# Mutating an antibody Fv against an ANP32 family protein

The target was a member of the acidic leucine-rich nuclear phosphoprotein 32 (ANP32) family.

Target sequence: LTLRKKIHVKIKIRDGKYVRELVLDNCKSNDGKIEGLTAEFVNLEFLSLINVGLISVSNLPKLPKLKKLELSDNRICGGLDMLAEKLPNLTHLNLSGNKLKDISTLEPLKKLECLKSLDLFNCEVTNLNDYRESVFKLLPQLTYLDGYDREDREAPDSDAEVDGVDEEEEDEGE

Starting Fv, numbered sequentially along each chain: VH: QITLKESGPTLVKPTQTLTLTCTVSGFSLKEYGVNWIRQPPGKALEWLGVIWYSHRKHYNAAFMSRLTITKDNSKNQVVLTMNNMDPVDTATYYCARNAGSLQFIGLDYWGQGTLVTVSS VL: DIQMTQSPSSLSASVGDRVTITCKASQDIRDRLAWYQQKPGKAPKLLIYDADRLDTGVPDRFSGSGYGTDFTFTISSLQPEDIATYFCQQGKKLSLTFGQGTKLEIK

In silico complex, binder last:
């Protein structure tokens, strides 16, 4: 099932502006790109694109309310600068199982000022000397790296899932 | 100079809990993950689980209901606890280091293994 | 779970022979494959990681290749000390899985 078709089915069930969560896992991407996702998803808070063969996230529309983005098990090796432009309020980013090799590829994440949690499990960058120290130095806004804070305390289960979407923020938005 | 050594009971009765300790030397548990693997006599290797440098854990789905892996970085010890042992759990149990800190690369150093027999 | 199937289950070869063992994954694992050597009564020893990269200290008569689902392990000139069982292991997805092994003997 292609990414484009899966999104089309979801829109037929519910107008995109009412969709708060979108799970597109295990779909096939065309040429490793995001297709069919438009800016109509103005209230989207959670987007999951696990194992869809993505090489690039450059086609992401502006998603002003997106809090959590799951990009695990793709083929992403860089080009993360678009995330800050398109997803200004992102708090949780999961890039596990991608092709990130160097700390420098993470540099654009500095602009994600709300970023609280980053997961790089099963990426080559985790093998670098002083990896954990380097990431926390690059991203001082970050609370959790790979599920744990600077003091090796485990993130609450709610921060690892949809519970990272703050109900209090919904009240403020109204 | 990197070593791992499994220790614990070699005979366990059905329904009992197995506790094995892996004592490591020559590397830091703050930098490397440690895996548990078992090999029933004459059979293939079975991966049981891993505890990573950051205490993150992953378990084989077939065992996760009765399996716990913990560690103590200061004592250089990784502990496997497996509840409700059964004769089919008879195997040689190994601990092994993953070459990567948080990426599966390969199990580059293994303990010698310990045979655990589960019988009445 | 990703199933790893090795071929052959066993083989016999003479010293100096080229030996080839294959490993097939039930789904795409890219290059996330390791090869191990296990001698009787001993723990496995890592030979190759990432499908084609030799671990430190491994003789260059050992080699690996492959990408996706089909992988090959080769000993270019069999030595007496290479008698062992050889396993592949995928490292792409949890739960990690091993092949069933290939027993290598000298004729």
């Amino acid at each position: 099932l292609t990414l484009r078709k899966k999104i089309h089915v979801k829109i037929k069930i519910r107008d995109g502006k009412y969709v708060r969560e979108l799970v597109l896992d295990n779909c096939k991407s065309n040429d490793g790109k995001i297709e069919g996702l438009t800016a109509e998803f103005v209230n989207l808070e959670f987007l999951s694109l696990i194992n869809v063969g993505l090489i690039s996230v450059s086609n992401l529309p502006k998603l002003p309310k997106l809090k959590k983005l799951e990009l695990s098990d793709n083929r992403i090796c860089g080009g993360l600068d678009m995330l800050a432009e398109k997803l200004p309020n992102l708090t949780h980013l999961n890039l596990s199982g991608n092709k990130l090799k160097d700390i420098s590829t993470l540099e654009p994440l500095k602009k994600l000022e709300c970023l609280k949690s980053l997961d790089l499990f099963n990426c080559e960058v985790t093998n670098l000397n002083d990896y954990r120290e380097s990431v926390f130095k690059l991203l001082p806004q970050l609370t959790y790296l790979d599920g744990y804070d600077r003091e090796d305390r485990e993130a609450p289960d709610s921060d690892a899932e949809v519970d990272g979407v703050d109900e209090e923020e919904e009240d403020e938005g109204e | 100079q990197i070593t791992l050594k499994e220790s614990g009971p070699t005979l366990v009765k059905p329904t009992q809990t197995l506790t094995l300790t892996c004592t490591v030397s020559g590397f830091s548990l703050k930098e490397y993950g440690v895996n548990w693997i078992r090999q029933p006599p004459g059979k293939a290797l079975e991966w049981l689980g891993v505890i990573w440098y950051s205490h993150r854990k992953h378990y084989n789905a077939a065992f996760m209901s009765r399996l716990t892996i913990t560690k103590d970085n200061s004592k250089n010890q990784v502990v496997l606890t497996m509840n409700n042992m059964d004769p089919v759990d008879t195997a040689t149990y190994y601990c092994a280091r993953n070459a990567g800190s948080l990426q599966f690369i390969g199990l580059d150093y293994w303990g010698q293994g310990t045979l655990v027999t589960v019988s009445s | 779970d990703i199933q790893m199937t090795q071929s052959p289950s066993s083989l016999s070869a003479s010293v100096g022979d080229r030996v080839t063992i294959t490993c097939k994954a039930s789904q795409d694992i890219r290059d996330r494959l390791a090869w191990y050597q296990q001698k009787p009564g001993k723990a496995p020893k890592l030979l190759i990681y990432d499908a084609d990269r030799l671990d430190t200290g491994v003789p260059d008569r050992f080699s690996g290749s492959g990408y996706g689902t089909d992988f090959t392990f080769t000993i270019s000139s069999l030595q007496p000390e290479d008698i062992a069982t050889y396993f592949c292991q995928q490292g792409k997805k949890l739960s990690l899985t091993f092949g069933q092994g290939t027993k290598l003997e000298i004729k």

All structures and outcomes here were computed, and none was confirmed by experiment.

Mutant 1. VH S101H changed a CDR-H3 serine whose backbone hydrogen-bonded to the target's Asn127. The mutation was predicted to favor binding, and this mutant became the parent. The histidine kept the same backbone bond. Elsewhere, VL Arg30 gained a hydrogen bond to the backbone of target Gly97, while VH His55 lost its backbone bond to target Tyr148. These contacts did not readily explain the improvement.

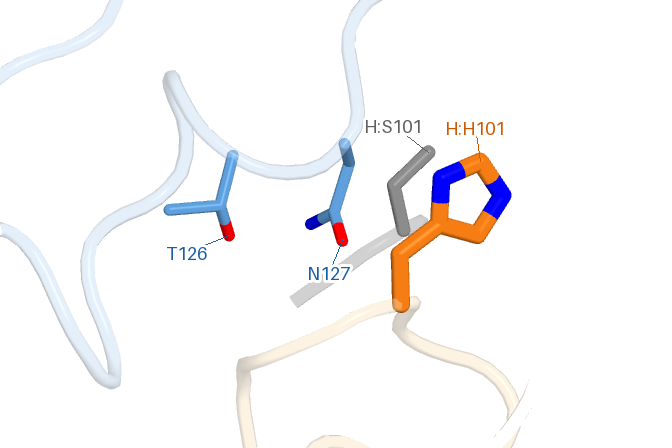
VH S101H beside target Thr126 and Asn127, with the old side chain in gray, the new one in orange and the target's residues in blue. Dashes in these pictures mark polar contacts in a single prediction; the description keeps to bonds found in a majority of the models.

Mutant 2. VL K92A shortened a CDR-L3 lysine that only grazed the target's Asn51 and Asn122. Modelled binding was stronger than in the parent, and the mutation was carried forward. The pose shifted, and the backbone of VL Ala92 formed a hydrogen bond to target Asn122. Next door, VL Lys93 now bonded to target Asn51 and rested against Asp73, although VL Arg30 lost its bond to the backbone of target Asn74. Removing a long, underused side chain probably let the loop settle into a better position.

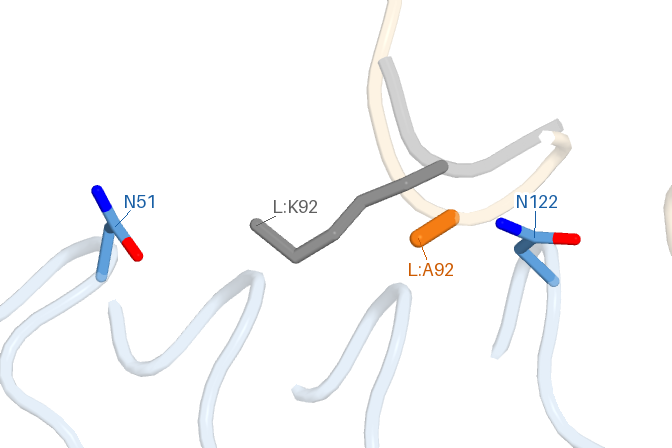
VL K92A with target Asn51 and Asn122.

Mutant 3. VH F104I was paired with VL L94F. In CDR-H3, Phe104 lay against the target's Phe121 and bonded through its backbone to Asn122, while Leu94 in CDR-L3 just brushed the same target ring. This form was predicted to grip the target less tightly, so the parent stayed. Both new side chains contacted Phe121, and the isoleucine also touched Asn122 while keeping the backbone bond. However, VL Gly91 and Ala92 lost their backbone bonds to target Asn122, and VL Lys93 let go of target Asn51. The disturbance to CDR-L3 may have outweighed the added packing, though neither mutation could be blamed alone.

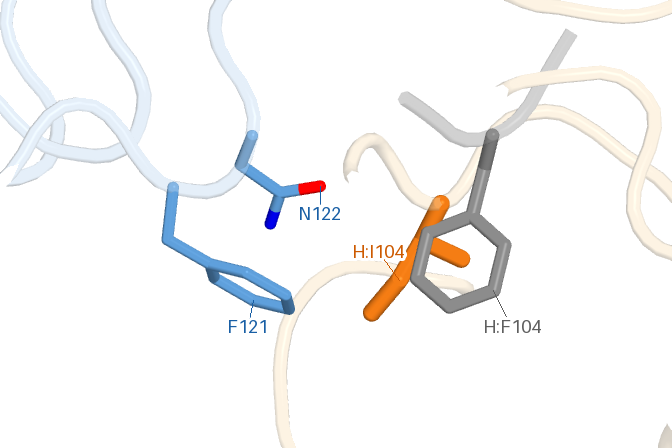
VH F104I with target Phe121 and Asn122.

Mutant 4. VH H55G and VH L102Y came together. His55 in CDR-H2 made only glancing contact with the target's Tyr148. Leu102 in CDR-H3 nestled against target Phe121, Thr126 and Asp146 and shared a backbone-to-backbone hydrogen bond with Asn122. The computed verdict on binding was strongly unfavorable, and the pair was dropped. The glycine still skimmed Tyr148 and the tyrosine kept the leucine's contacts, but VH Arg56 came away from target Phe121. The larger ring may have crowded this patch, or the glycine may have loosened CDR-H2.

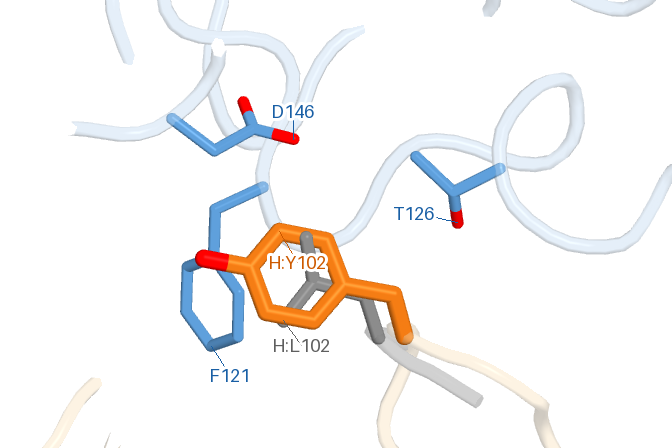
VH L102Y with target Phe121, Thr126 and Asp146.

Mutant 5. VH Q103T replaced a CDR-H3 glutamine that lay along the target's Asn122 and Cys123 and hydrogen-bonded to Asn127. The predicted consequence for complex formation was a large loss, and the parent was kept. Threonine still touched Asn122 and made new hydrogen bonds to target Thr126 and the Cys123 backbone, while VL Arg32 picked up bonds to target Asn122. But the Asn127 bond and the packing against Cys123 were gone, as was a bond from VH Arg56 to the backbone of target Asp146. The new bonds apparently could not substitute for glutamine's reach and fit.

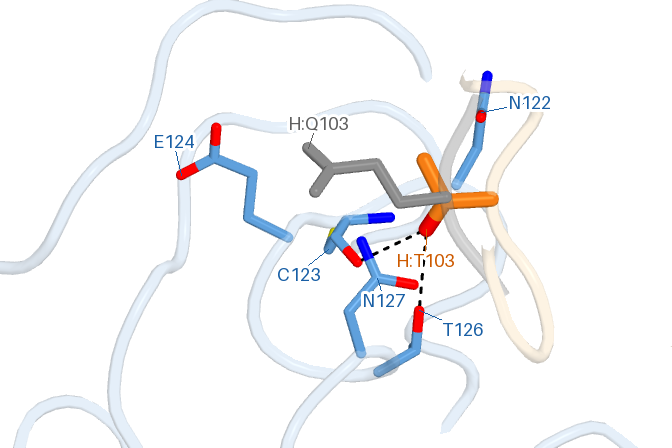
VH Q103T with target Asn122, Cys123, Glu124, Thr126 and Asn127.

Mutant 6. VH S54T was combined with VL K93G. Ser54 in CDR-H2 scarcely reached the target's Tyr148, whereas Lys93 in CDR-L3 bonded to target Asn51 and leaned on Asp73. Together the mutations were predicted to favor binding greatly, and this mutant became the parent. VH Thr54 sat against target Arg132 and Tyr148, and the backbone of VL Gly93 bonded to target Asn122. VL Arg30 now lay against target Asp73 and bonded to its backbone, and VL Leu94 closed onto target Phe121. Threonine's extra methyl group plausibly filled a gap, while glycine's flexibility may have helped CDR-L3 present its backbone. Their separate contributions were not resolved.

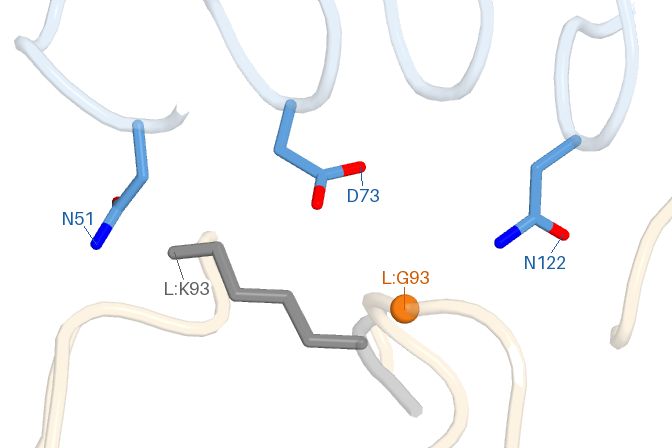
VL K93G with target Asn51, Asp73 and Asn122.

Mutant 7. VH H58N and VH H101G each removed a histidine ring. His58 in CDR-H2 rested on the target's Phe121, and His101 in CDR-H3 by now lay against target Asn127 as well as bonding to it through the backbone. Modelled binding was far weaker than in the parent, so neither mutation was kept. The pose shifted, the asparagine hardly met Phe121, and the glycine retained only the backbone bond. VH His55 and Arg56 lost their bonds to target Tyr148, and VL Arg30 came close to the like charge of target Lys99. One or both rings probably helped keep the binder seated.

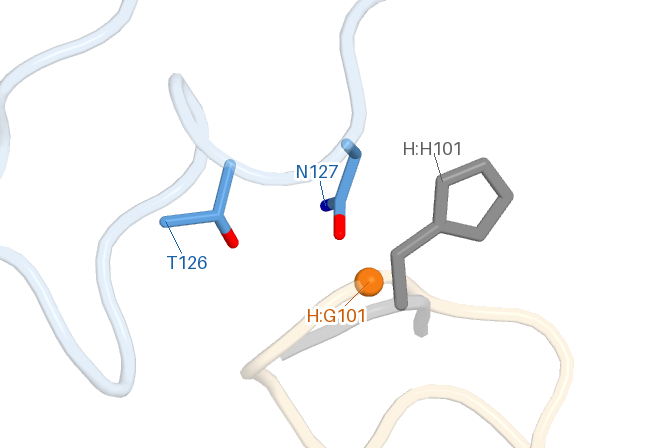
VH H101G with target Thr126 and Asn127.

Mutant 8. VH L102S put a small polar residue in place of the leucine that contacted the target's Phe121, Thr126 and Asp146 and paired its backbone with that of Asn122. This form was predicted to hold the target far less tightly and was set aside. It could not be placed reliably on the target, so there were no new contacts to interpret. Serine most likely lacked the nonpolar bulk to cover the surface beside Phe121.

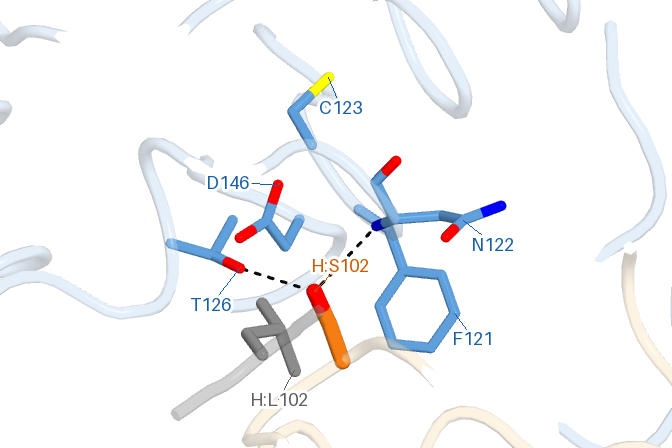
VH L102S with target Phe121, Asn122, Cys123, Thr126 and Asp146.

Mutant 9. VH Q103S shortened the glutamine that ran past the target's Asn122 and Cys123 to bond with Asn127. The predicted effect on binding was unfavorable, and the parent remained. Serine kept only the contact with Asn122. New salt bridges, from VL Arg30 to target Asp73 and from VL Asp31 to target Lys99, did not make up the difference. Like threonine, serine seemed too short to do the glutamine's job.

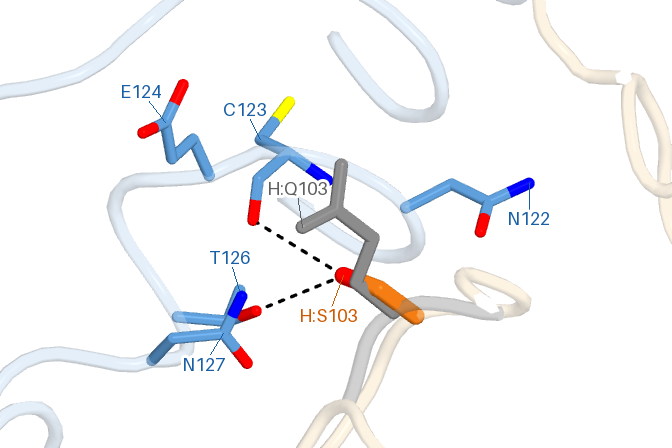
VH Q103S with target Asn122, Cys123, Glu124, Thr126 and Asn127.

Mutant 10. VH L102Y and VH Q103T changed neighbors in CDR-H3. The leucine had touched the target's Phe121, Thr126 and Asp146, and the glutamine its Asn122, Cys123 and Asn127. The computed result was a large loss in binding, and both mutations were discarded. Tyrosine added a contact with target Leu120, while threonine again bonded to Thr126 and the Cys123 backbone instead of Asn127. VH Tyr53 gained bonds to target Arg132 and Asp146, but VH Thr54 left Arg132, and the salt bridge from VL Asp28 to target Arg75 broke. Because Q103T had been very costly alone, the tyrosine's own effect remained unclear.

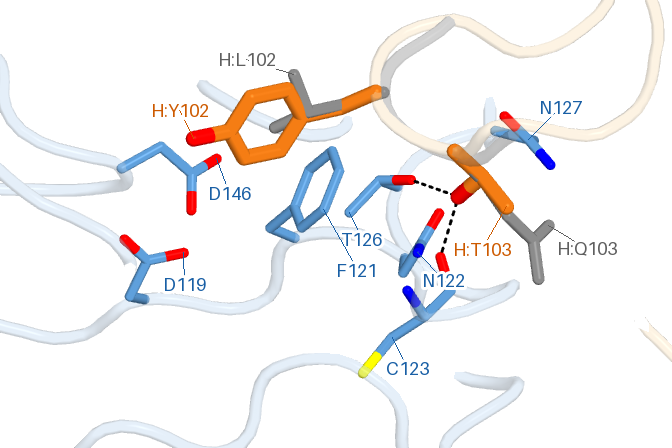
VH L102Y and VH Q103T with target Asp119, Phe121, Asn122, Cys123, Thr126, Asn127 and Asp146.

Mutant 11. VH T54S, a return to the starting residue, accompanied VH Q103T. In the parent, Thr54 contacted the target's Arg132 and Tyr148, and Gln103 spanned its Asn122, Cys123 and Asn127. The pair was predicted to disfavor binding strongly and was not retained. VH Ser54 lost Arg132 and only brushed Tyr148, and VH Thr103 once more traded the Asn127 bond for nearer partners. Lost packing at position 54 may have contributed, but the missing glutamine could have been enough to explain the drop.

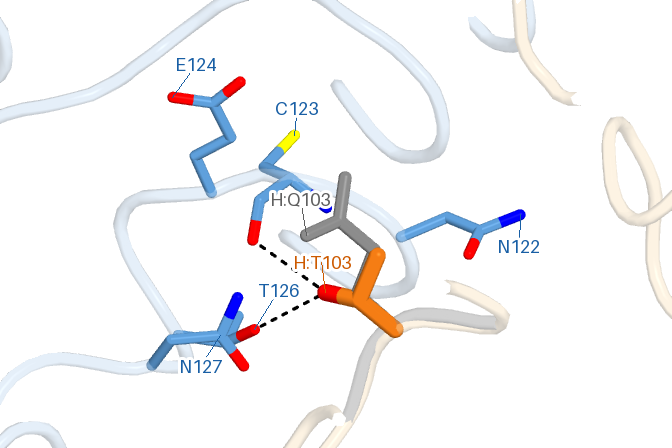
VH Q103T beside target Asn122, Cys123, Glu124, Thr126 and Asn127.

Mutant 12. VH H55N altered a CDR-H2 histidine whose backbone, in this parent, hydrogen-bonded to the target's Tyr148. Modelled binding was about as strong as in the parent, which stayed in place. Asparagine made the same bond. Since that contact ran through the main chain, exchanging one polar side chain for another probably mattered little.

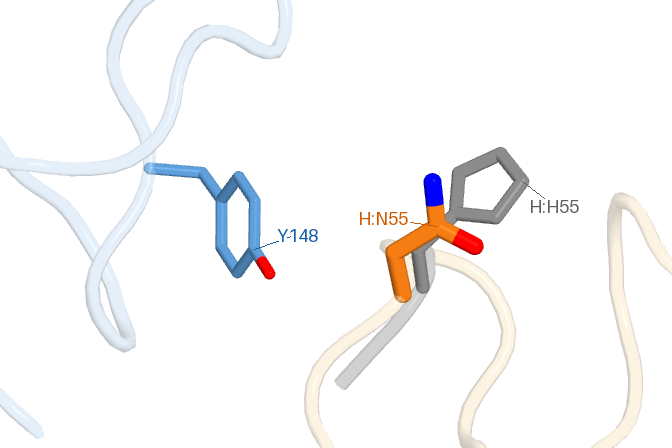
VH H55N with target Tyr148.

Mutant 13. VH H58W was joined by VL D28Y. His58 lay against the target's Phe121, and Asp28 in CDR-L1 formed a salt bridge with target Arg75. This form was expected to grip the target far less tightly, and the parent was kept. No dependable structure of the complex emerged. Tryptophan may have been too large for the space beside Phe121, and tyrosine lacked the charge to pair with Arg75, so either mutation or both could have been responsible.

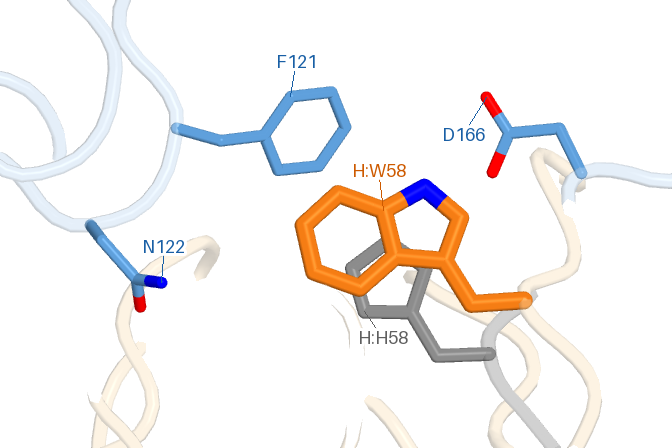
VH H58W with target Phe121, Asn122 and Asp166.

Mutant 14. VL A92Y enlarged the CDR-L3 alanine whose backbone bonded to the target's Asn122. The computed verdict on binding was unfavorable, so alanine stayed. Tyrosine hydrogen-bonded to target Asn51 and the Asp73 backbone and lay against Asp73, but the bond to Asn122 disappeared. VL Arg30 also lost its hold on Asp73, while VH His55 gained a bond to target Asp152. The ring seemed to take over a neighbor's contacts and, like the original lysine, to keep its own backbone from engaging Asn122.

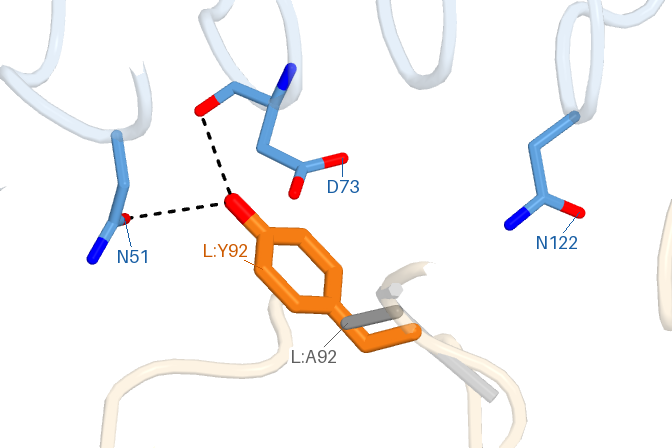
VL A92Y with target Asn51, Asp73 and Asn122.

The best design overall was mutant 6, carrying VH S54T, VH S101H, VL K92A and VL K93G. Its predicted binding was far better than that of the starting Fv, and its interface was modelled with confidence.

Final sequence: VH: QITLKESGPTLVKPTQTLTLTCTVSGFSLKEYGVNWIRQPPGKALEWLGVIWYTHRKHYNAAFMSRLTITKDNSKNQVVLTMNNMDPVDTATYYCARNAGHLQFIGLDYWGQGTLVTVSS VL: DIQMTQSPSSLSASVGDRVTITCKASQDIRDRLAWYQQKPGKAPKLLIYDADRLDTGVPDRFSGSGYGTDFTFTISSLQPEDIATYFCQQGAGLSLTFGQGTKLEIK

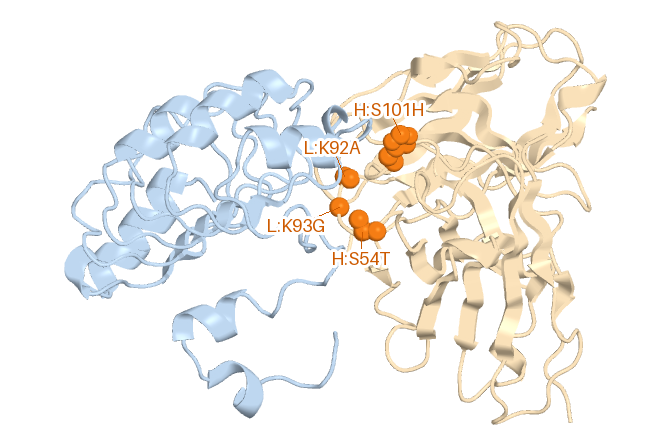
The whole final complex, with the target in pale blue, the binder in pale orange and the side chains that differ from the start as orange spheres.

Taken together, the predictions favored a binder built around the target's Phe121 and Asn122. The phenylalanine was surrounded by VH Trp52, Arg56, His58, Leu102 and Phe104, along with VL Leu94. The clearest preferences were in CDR-H3: a nonpolar leucine at 102, and a glutamine at 103 long enough to reach target Asn127. Histidine also did better than serine at VH 101. In CDR-L3, the favored arrangement was a run of small residues, Gly91, Ala92 and Gly93, whose backbones bonded to target Asn122.

Around that center, the best model paired VH Arg56 with target Asp119 and VL Asp28 with target Arg75, and set VH Thr54 against target Arg132 and Tyr148, although none of these positions was changed alone. VH 55 accepted either histidine or asparagine. The predictions argued against short polar residues at VH 102 and 103 and against long or bulky ones at VL 92. They also suggested caution with larger aromatic rings around target Phe121, which appeared only in double mutants but always in ones that fell behind the parent.